Engineer: The target is the SOS-response repressor and protease LexA from Bacillota, possibly just one domain: MNSKLIEFRESLNMSQKDMASALGISSSFYIKIELGQRNPSFNFIKKMKEKFNINVDEIFFKKQSHEMCINNQRQVV

The starting nanobody is: QLQLVESGGGLVQAGGSMRLSCAASRNIIGLIEGWHRQAPGKQRELVAKIVGQVTTYADSVKGRFTISRDNTKNTVYLQMNSLKVEDTAVYYCAADDFPLRKDYWGQGTQVTVSS

A model of the two together, with the target as the first chain:
Amino acid sequence: MNSKLIEFRESLNMSQKDMASALGISSSFYIKIELGQRNPSFNFIKKMKEKFNINVDEIFFKKQSHEMCINNQRQVV
Amino acid sequence: QLQLVESGGGLVQAGGSMRLSCAASRNIIGLIEGWHRQAPGKQRELVAKIVGQVTTYADSVKGRFTISRDNTKNTVYLQMNSLKVEDTAVYYCAADDFPLRKDYWGQGTQVTVSS
């Protein structure tokens, strides 16, 4: 499940159908990406960038958790 | 920090038009921009949002209101046509720095529609 993509859509008050329409793709295809049942293709990411002009890396590629970026080093206060 | 300042409100007769402006203190590219309104005794409600090339509208204003932005002026506009008495409210400009979820709000501008 891609929670950042869901948060983005909900922050715009858009339904999954509205998002699919804005991106020019089927609702079924969009929903599968949101659920994590399908990986976003290059074309999907390109459409996201073109339509919304936002930093898509933070939606699709940024996290791994902060803990994983520390590489065996425990985060202490 | 991002500061937002609304202008353009005032008194207008029903059926009239008015344009609100929201000037930002810096570059607004990549932000989700919007207008909300709050009538007396009511909860604040979304009116319109814009992000990149995509606009969304509340059902109550579709076909009458248009949100737009001018990135060279760091300004977002709300064109309000065919105004009704029920559009009377304080209108707020808002920006969302997604995914950081920092919300920025203006002070509000009063719009009063007389019959």

How does it sit?

Analyst: With each chain numbered sequentially, the binder's CDR2 lays Val51 and Val54 against a hydrophobic patch formed by target Phe8, Leu12, Met14 and Phe52. Binder Lys49, Gly52, Gln53 and Thr56 hydrogen-bond to the target's backbone, while Ile32 in CDR1 and Phe98 in CDR3 also touch target Phe8. All structures and binding effects here are computed, not measured.

Engineer: What does the first step, I32V with V54L, do?

Analyst: Computed binding goes down. Ile32 rests on target Phe8 and Leu12, and Val54 on target Met14, Lys51 and Phe52. The variant has no reliable pose, so shortening one side chain or lengthening the other could be responsible.

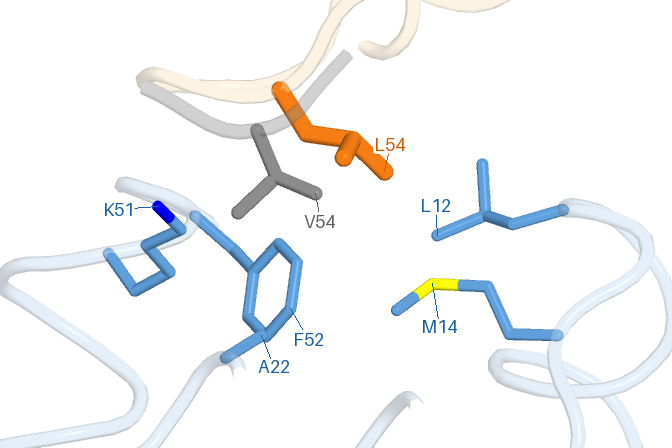
V54L beside target Met14, Lys51 and Phe52, with the old side chain gray, the new one orange and target residues blue. Throughout, dashed lines are the polar contacts of just the one model drawn; the description keeps to bonds found in a majority of the models.

Engineer: And Q53E with R101H in CDR3?

Analyst: Computed binding holds about level. Glu53 keeps the backbone bond to target Lys51 and adds a salt bridge there, but loses the bond to target Glu50. His101 hydrogen-bonds to target Glu7, where arginine had no steady contact. These changes may offset each other, and neither edit is kept.

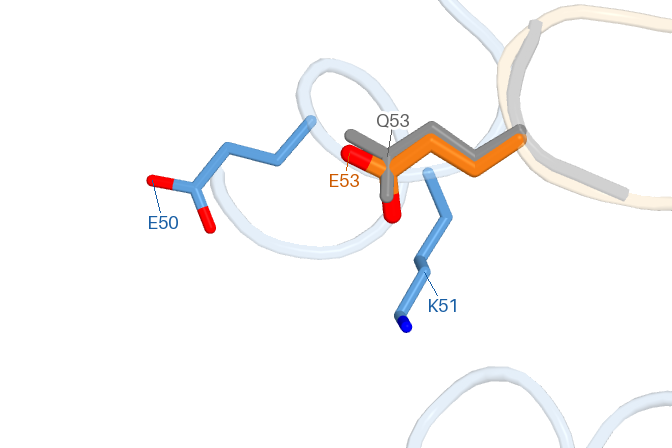
Q53E with target Glu50 and Lys51.

Engineer: What about G52N with F98M?

Analyst: Computed binding drops. Gly52 pairs backbone to backbone with target Phe52, and Phe98 lies against target Glu7, Phe8 and Ile59. The variant cannot be placed with confidence, leaving the cause open.

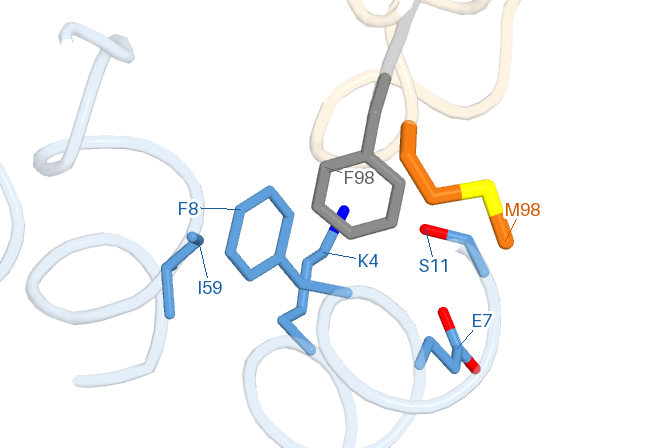
F98M near target Glu7, Phe8 and Ile59.

Engineer: How do I29N in CDR1 and P99Y in CDR3 fare?

Analyst: Computed binding is essentially unchanged. Asn29 turns a faint touch on target Asn53 into a hydrogen bond, and Tyr99 meets target Glu58 as proline did. Binder Lys49 gains a bond to target Asn13, while Ile32 loses target Phe8. The start remains the current lead.

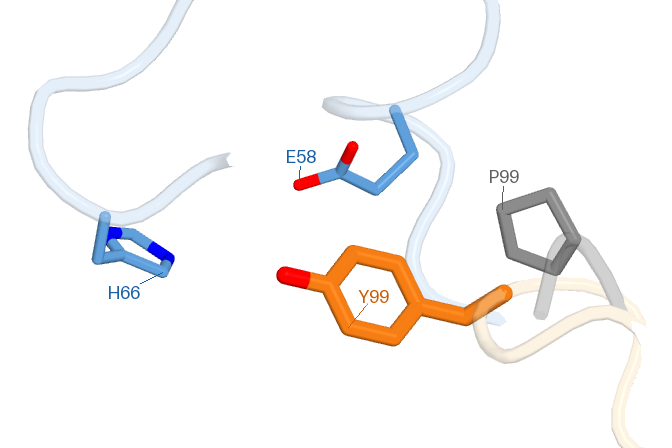
P99Y near target Glu58 and His66, with the old binder laid onto the new pose.

Engineer: What follows from E33M in CDR1 with T56N?

Analyst: Computed binding goes up sharply, making this the current lead. Like threonine, Asn56 touches target Met14 and bonds to the backbone of Leu12, but it also reaches the backbone of Asn13. Binder Lys49 gains a bond to that same asparagine, and Val54 now touches target Ala22. Position 33 has no steady contact before or after. An amide plausibly suits this stretch of target backbone, though neither edit is tested alone.

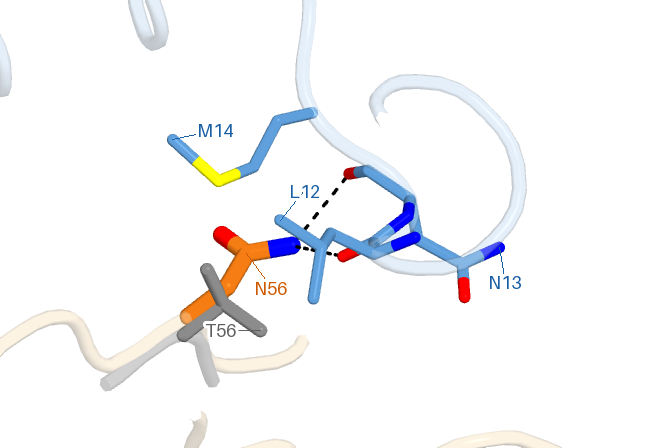
T56N with target Leu12, Asn13 and Met14.

Engineer: And K49L with V51W?

Analyst: Computed binding falls steeply, and no dependable pose emerges. Leucine cannot supply Lys49's side-chain hydrogen bonds to target Ser11 and Asn13. Tryptophan may also be too large where Val51 meets target Leu12 and Phe52.

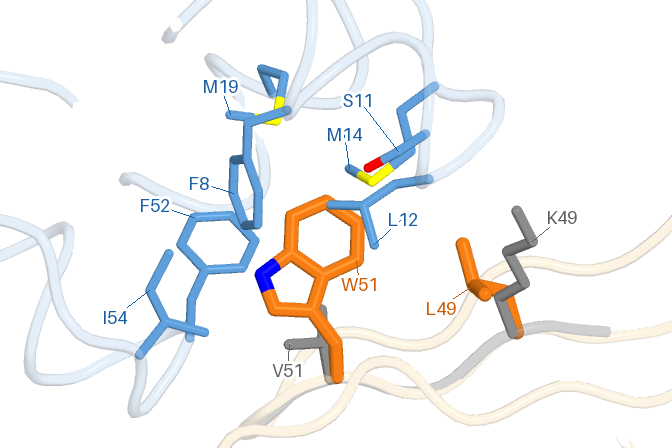
V51W and K49L laid onto the earlier pose, near target Phe8, Ser11, Leu12 and Phe52.

Engineer: What about V51L with P99Q?

Analyst: Computed binding goes up, and both edits join the current lead. Leu51 keeps target Leu12 and Phe52 and extends to Phe8 and Ile54, suggesting a better-filled hydrophobic patch. Gln99 only grazes target Glu58, where proline rested, and Lys62. Binder Ile32 trades target Phe8 for Ser11, Gln53 settles against target Lys51, and Phe98 loses target Ile59. The credit belongs to the pair.

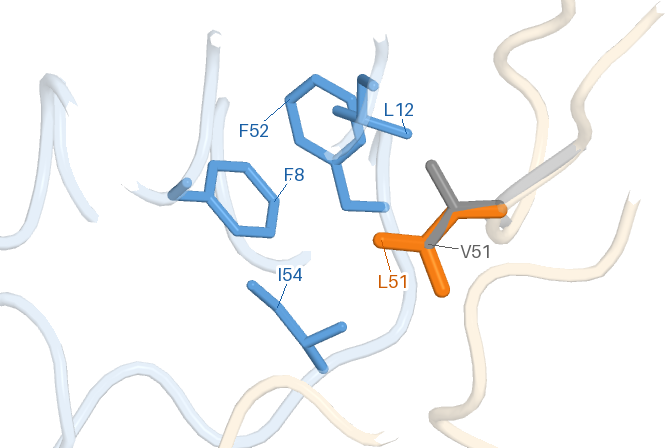
V51L among target Phe8, Leu12, Phe52 and Ile54.

Engineer: How does G30Y in CDR1 with Q53S compare?

Analyst: It sends computed binding far down, with no trustworthy pose. Serine may be too short to replace Gln53 against target Glu50 and Lys51. Gly30 only brushes target Asn53, but tyrosine there could crowd or reshape the binder's loop.

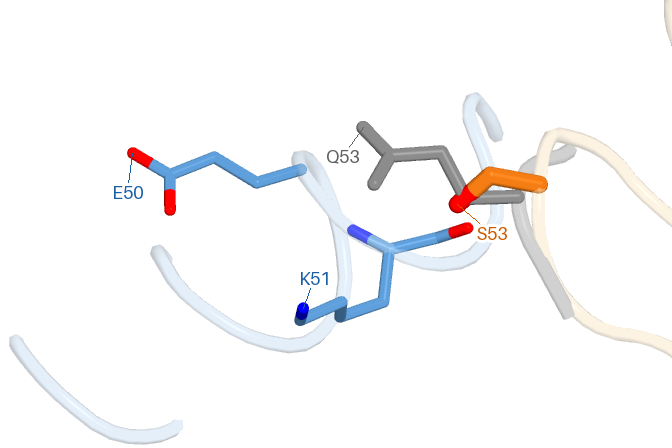
Q53S laid onto the earlier pose, beside target Glu50 and Lys51.

Engineer: And I29M with V54L?

Analyst: Computed binding drops heavily. Ile29 hardly meets target Asn53, whereas Val54 nestles among target Met14, Ala22, Lys51 and Phe52. Once again a Leu54 variant lacks a reliable pose, hinting that this site prefers compact valine.

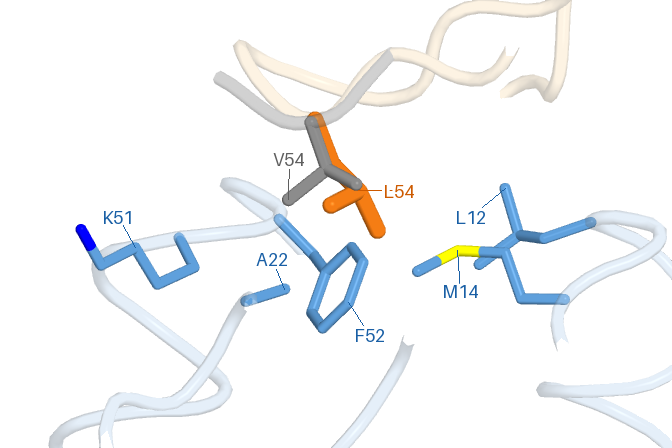
V54L laid onto the earlier pose, among target Met14, Ala22, Lys51 and Phe52.

Engineer: What does L51Y with F98R give?

Analyst: A large fall in computed binding, and no clear placement. Leu51 and Phe98 both touch target Phe8 in the current lead. A bulky phenol and a charged arginine could each suit that nonpolar surface poorly.

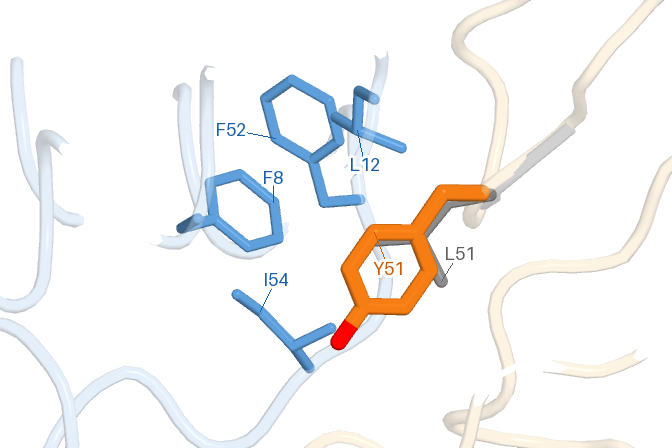
L51Y with target Phe8, Leu12, Phe52 and Ile54.

Engineer: And L51Y with R101Q?

Analyst: Computed binding again goes far down, without a settled pose. Glutamine cannot keep the salt bridge Arg101 now makes with target Glu7, though it removes a like charge near target Lys4. Tyr51 is common to both steps, so crowding of the hydrophobic patch is a reasonable suspicion.

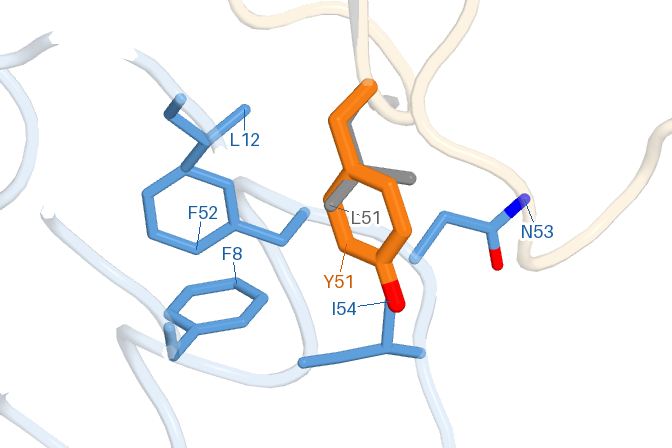
L51Y laid onto the earlier pose, near target Phe8, Leu12, Phe52 and Ile54.

Engineer: What about V54L with F98Y?

Analyst: Computed binding sinks a long way, and the variant's placement is uncertain. Leucine may again fit poorly between target Met14 and Phe52. Tyrosine preserves Phe98's ring but adds a hydroxyl near target Glu7, Phe8 and Glu58, which could also matter.

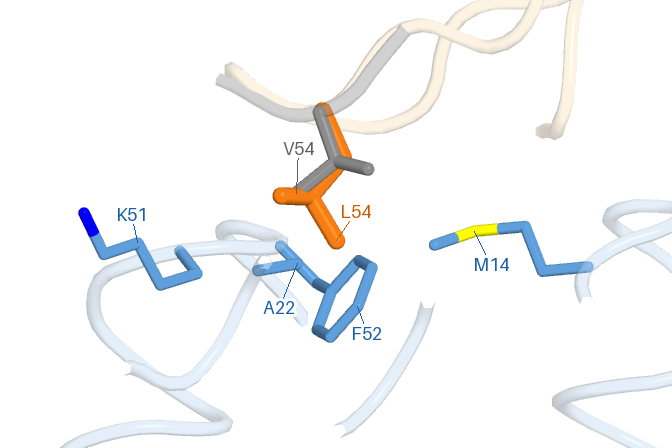
V54L laid onto the earlier pose, beside target Met14, Ala22, Lys51 and Phe52.

Engineer: And V54D with F98M?

Analyst: Computed binding goes down sharply, with no convincing pose. Aspartate would put a charge into Val54's largely hydrophobic site, which is probably costly despite nearby target Lys51. Methionine also removes the ring lying against target Phe8.

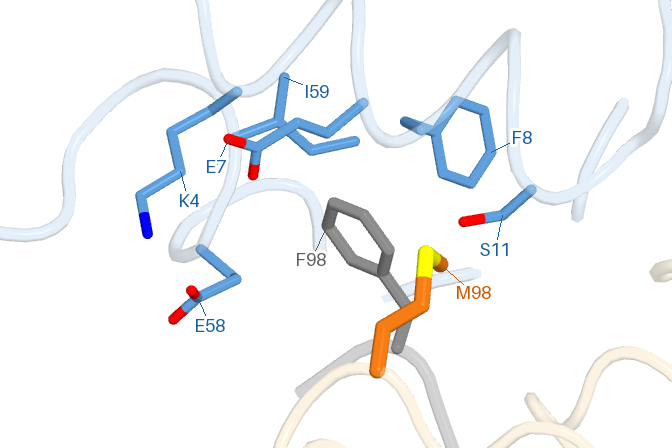
F98M laid onto the earlier pose, near target Glu7, Phe8 and Glu58.

Engineer: How does N56M with F98L do?

Analyst: Computed binding declines. Met56 touches target Asn13 and Met14 but gives up asparagine's hydrogen bonds to the backbone. Leu98 keeps target Phe8 and gains Ser11, while losing Glu7 and Glu58. Nonpolar contact alone seems not to replace the amide, the ring or both.

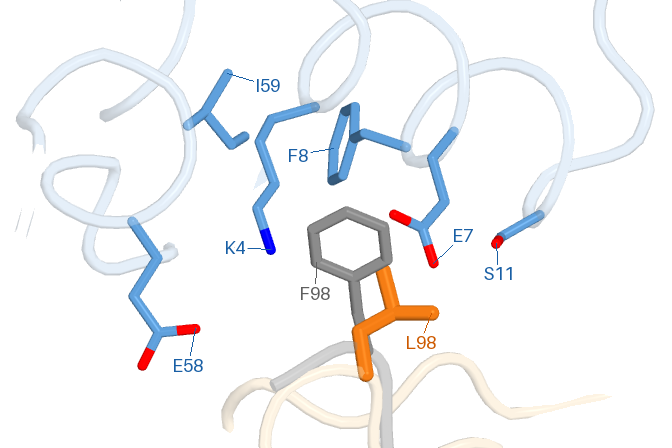
F98L with target Glu7, Phe8, Ser11 and Glu58.

Engineer: What about L51Y with G52K?

Analyst: Computed binding plunges, and no reliable pose remains. Both original residues meet target Phe52, Leu51 by its side chain and Gly52 by its backbone. Two larger neighbors may prevent that close approach.

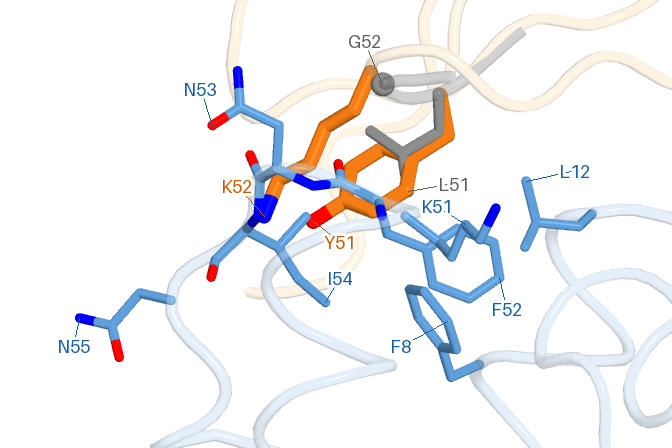
L51Y and G52K laid onto the earlier pose, near target Phe8, Leu12, Phe52 and Asn53.

Engineer: And G52N with Q99N?

Analyst: Computed binding goes down. Asn52 bonds to the backbone of target Glu50 and Lys51, but glycine's bond to target Phe52 disappears, and binder Gln53 loses its contacts. Asn99 remains peripheral, and Phe98 regains target Ile59. Asn52 appears to displace its neighbor, although the edits are not separated.

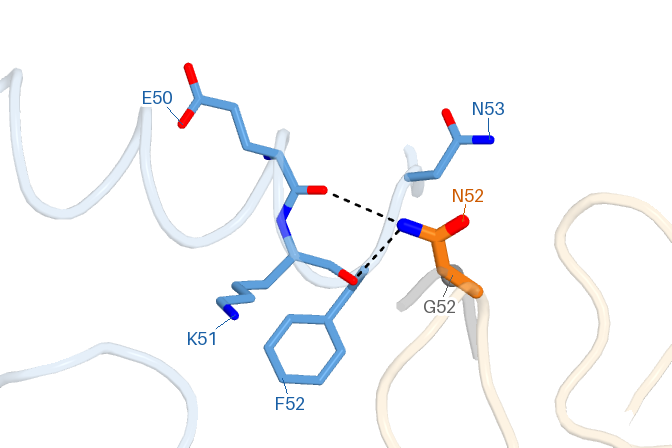
G52N with target Glu50, Lys51, Phe52 and Asn53.

Engineer: Which design comes out best overall?

Analyst: The one carrying E33M, V51L, T56N and P99Q. Its computed binding is far above the start's, with a moderately confident interface. Its sequence is: QLQLVESGGGLVQAGGSMRLSCAASRNIIGLIMGWHRQAPGKQRELVAKILGQVTNYADSVKGRFTISRDNTKNTVYLQMNSLKVEDTAVYYCAADDFQLRKDYWGQGTQVTVSS

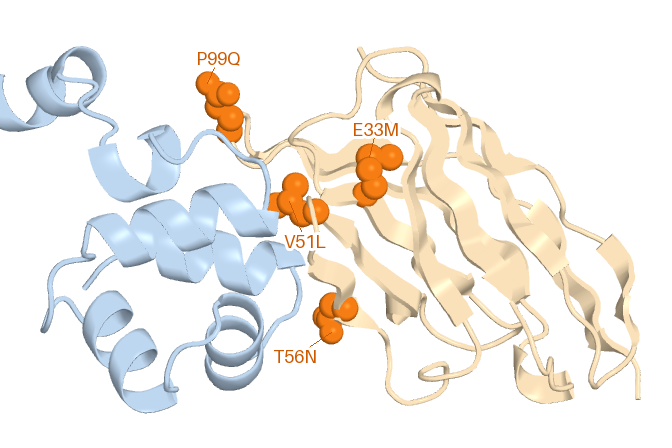
The final complex, with the target pale blue, the binder pale orange and side chains differing from the start as orange spheres.

Engineer: What does this target want from a binder?

Analyst: The predictions favor a CDR2 that fits the hydrophobic patch closely and hydrogen-bonds to the backbone around it. On the binder, that means medium-sized aliphatic Leu51, compact Val54, glycine at 52 for backbone pairing, and polar Lys49, Gln53 and Asn56. Ile32 and aromatic Phe98 extend the contact along the target helix carrying Phe8 and Leu12, while positions 29, 99 and 101 look more tolerant.

Since the edits come in pairs, individual preferences are inferences. Still, the predictions disfavor designs with aromatics at 51, larger residues at 52, leucine or aspartate at 54, nonpolar replacements at 49 or 56, or substitutes for Phe98.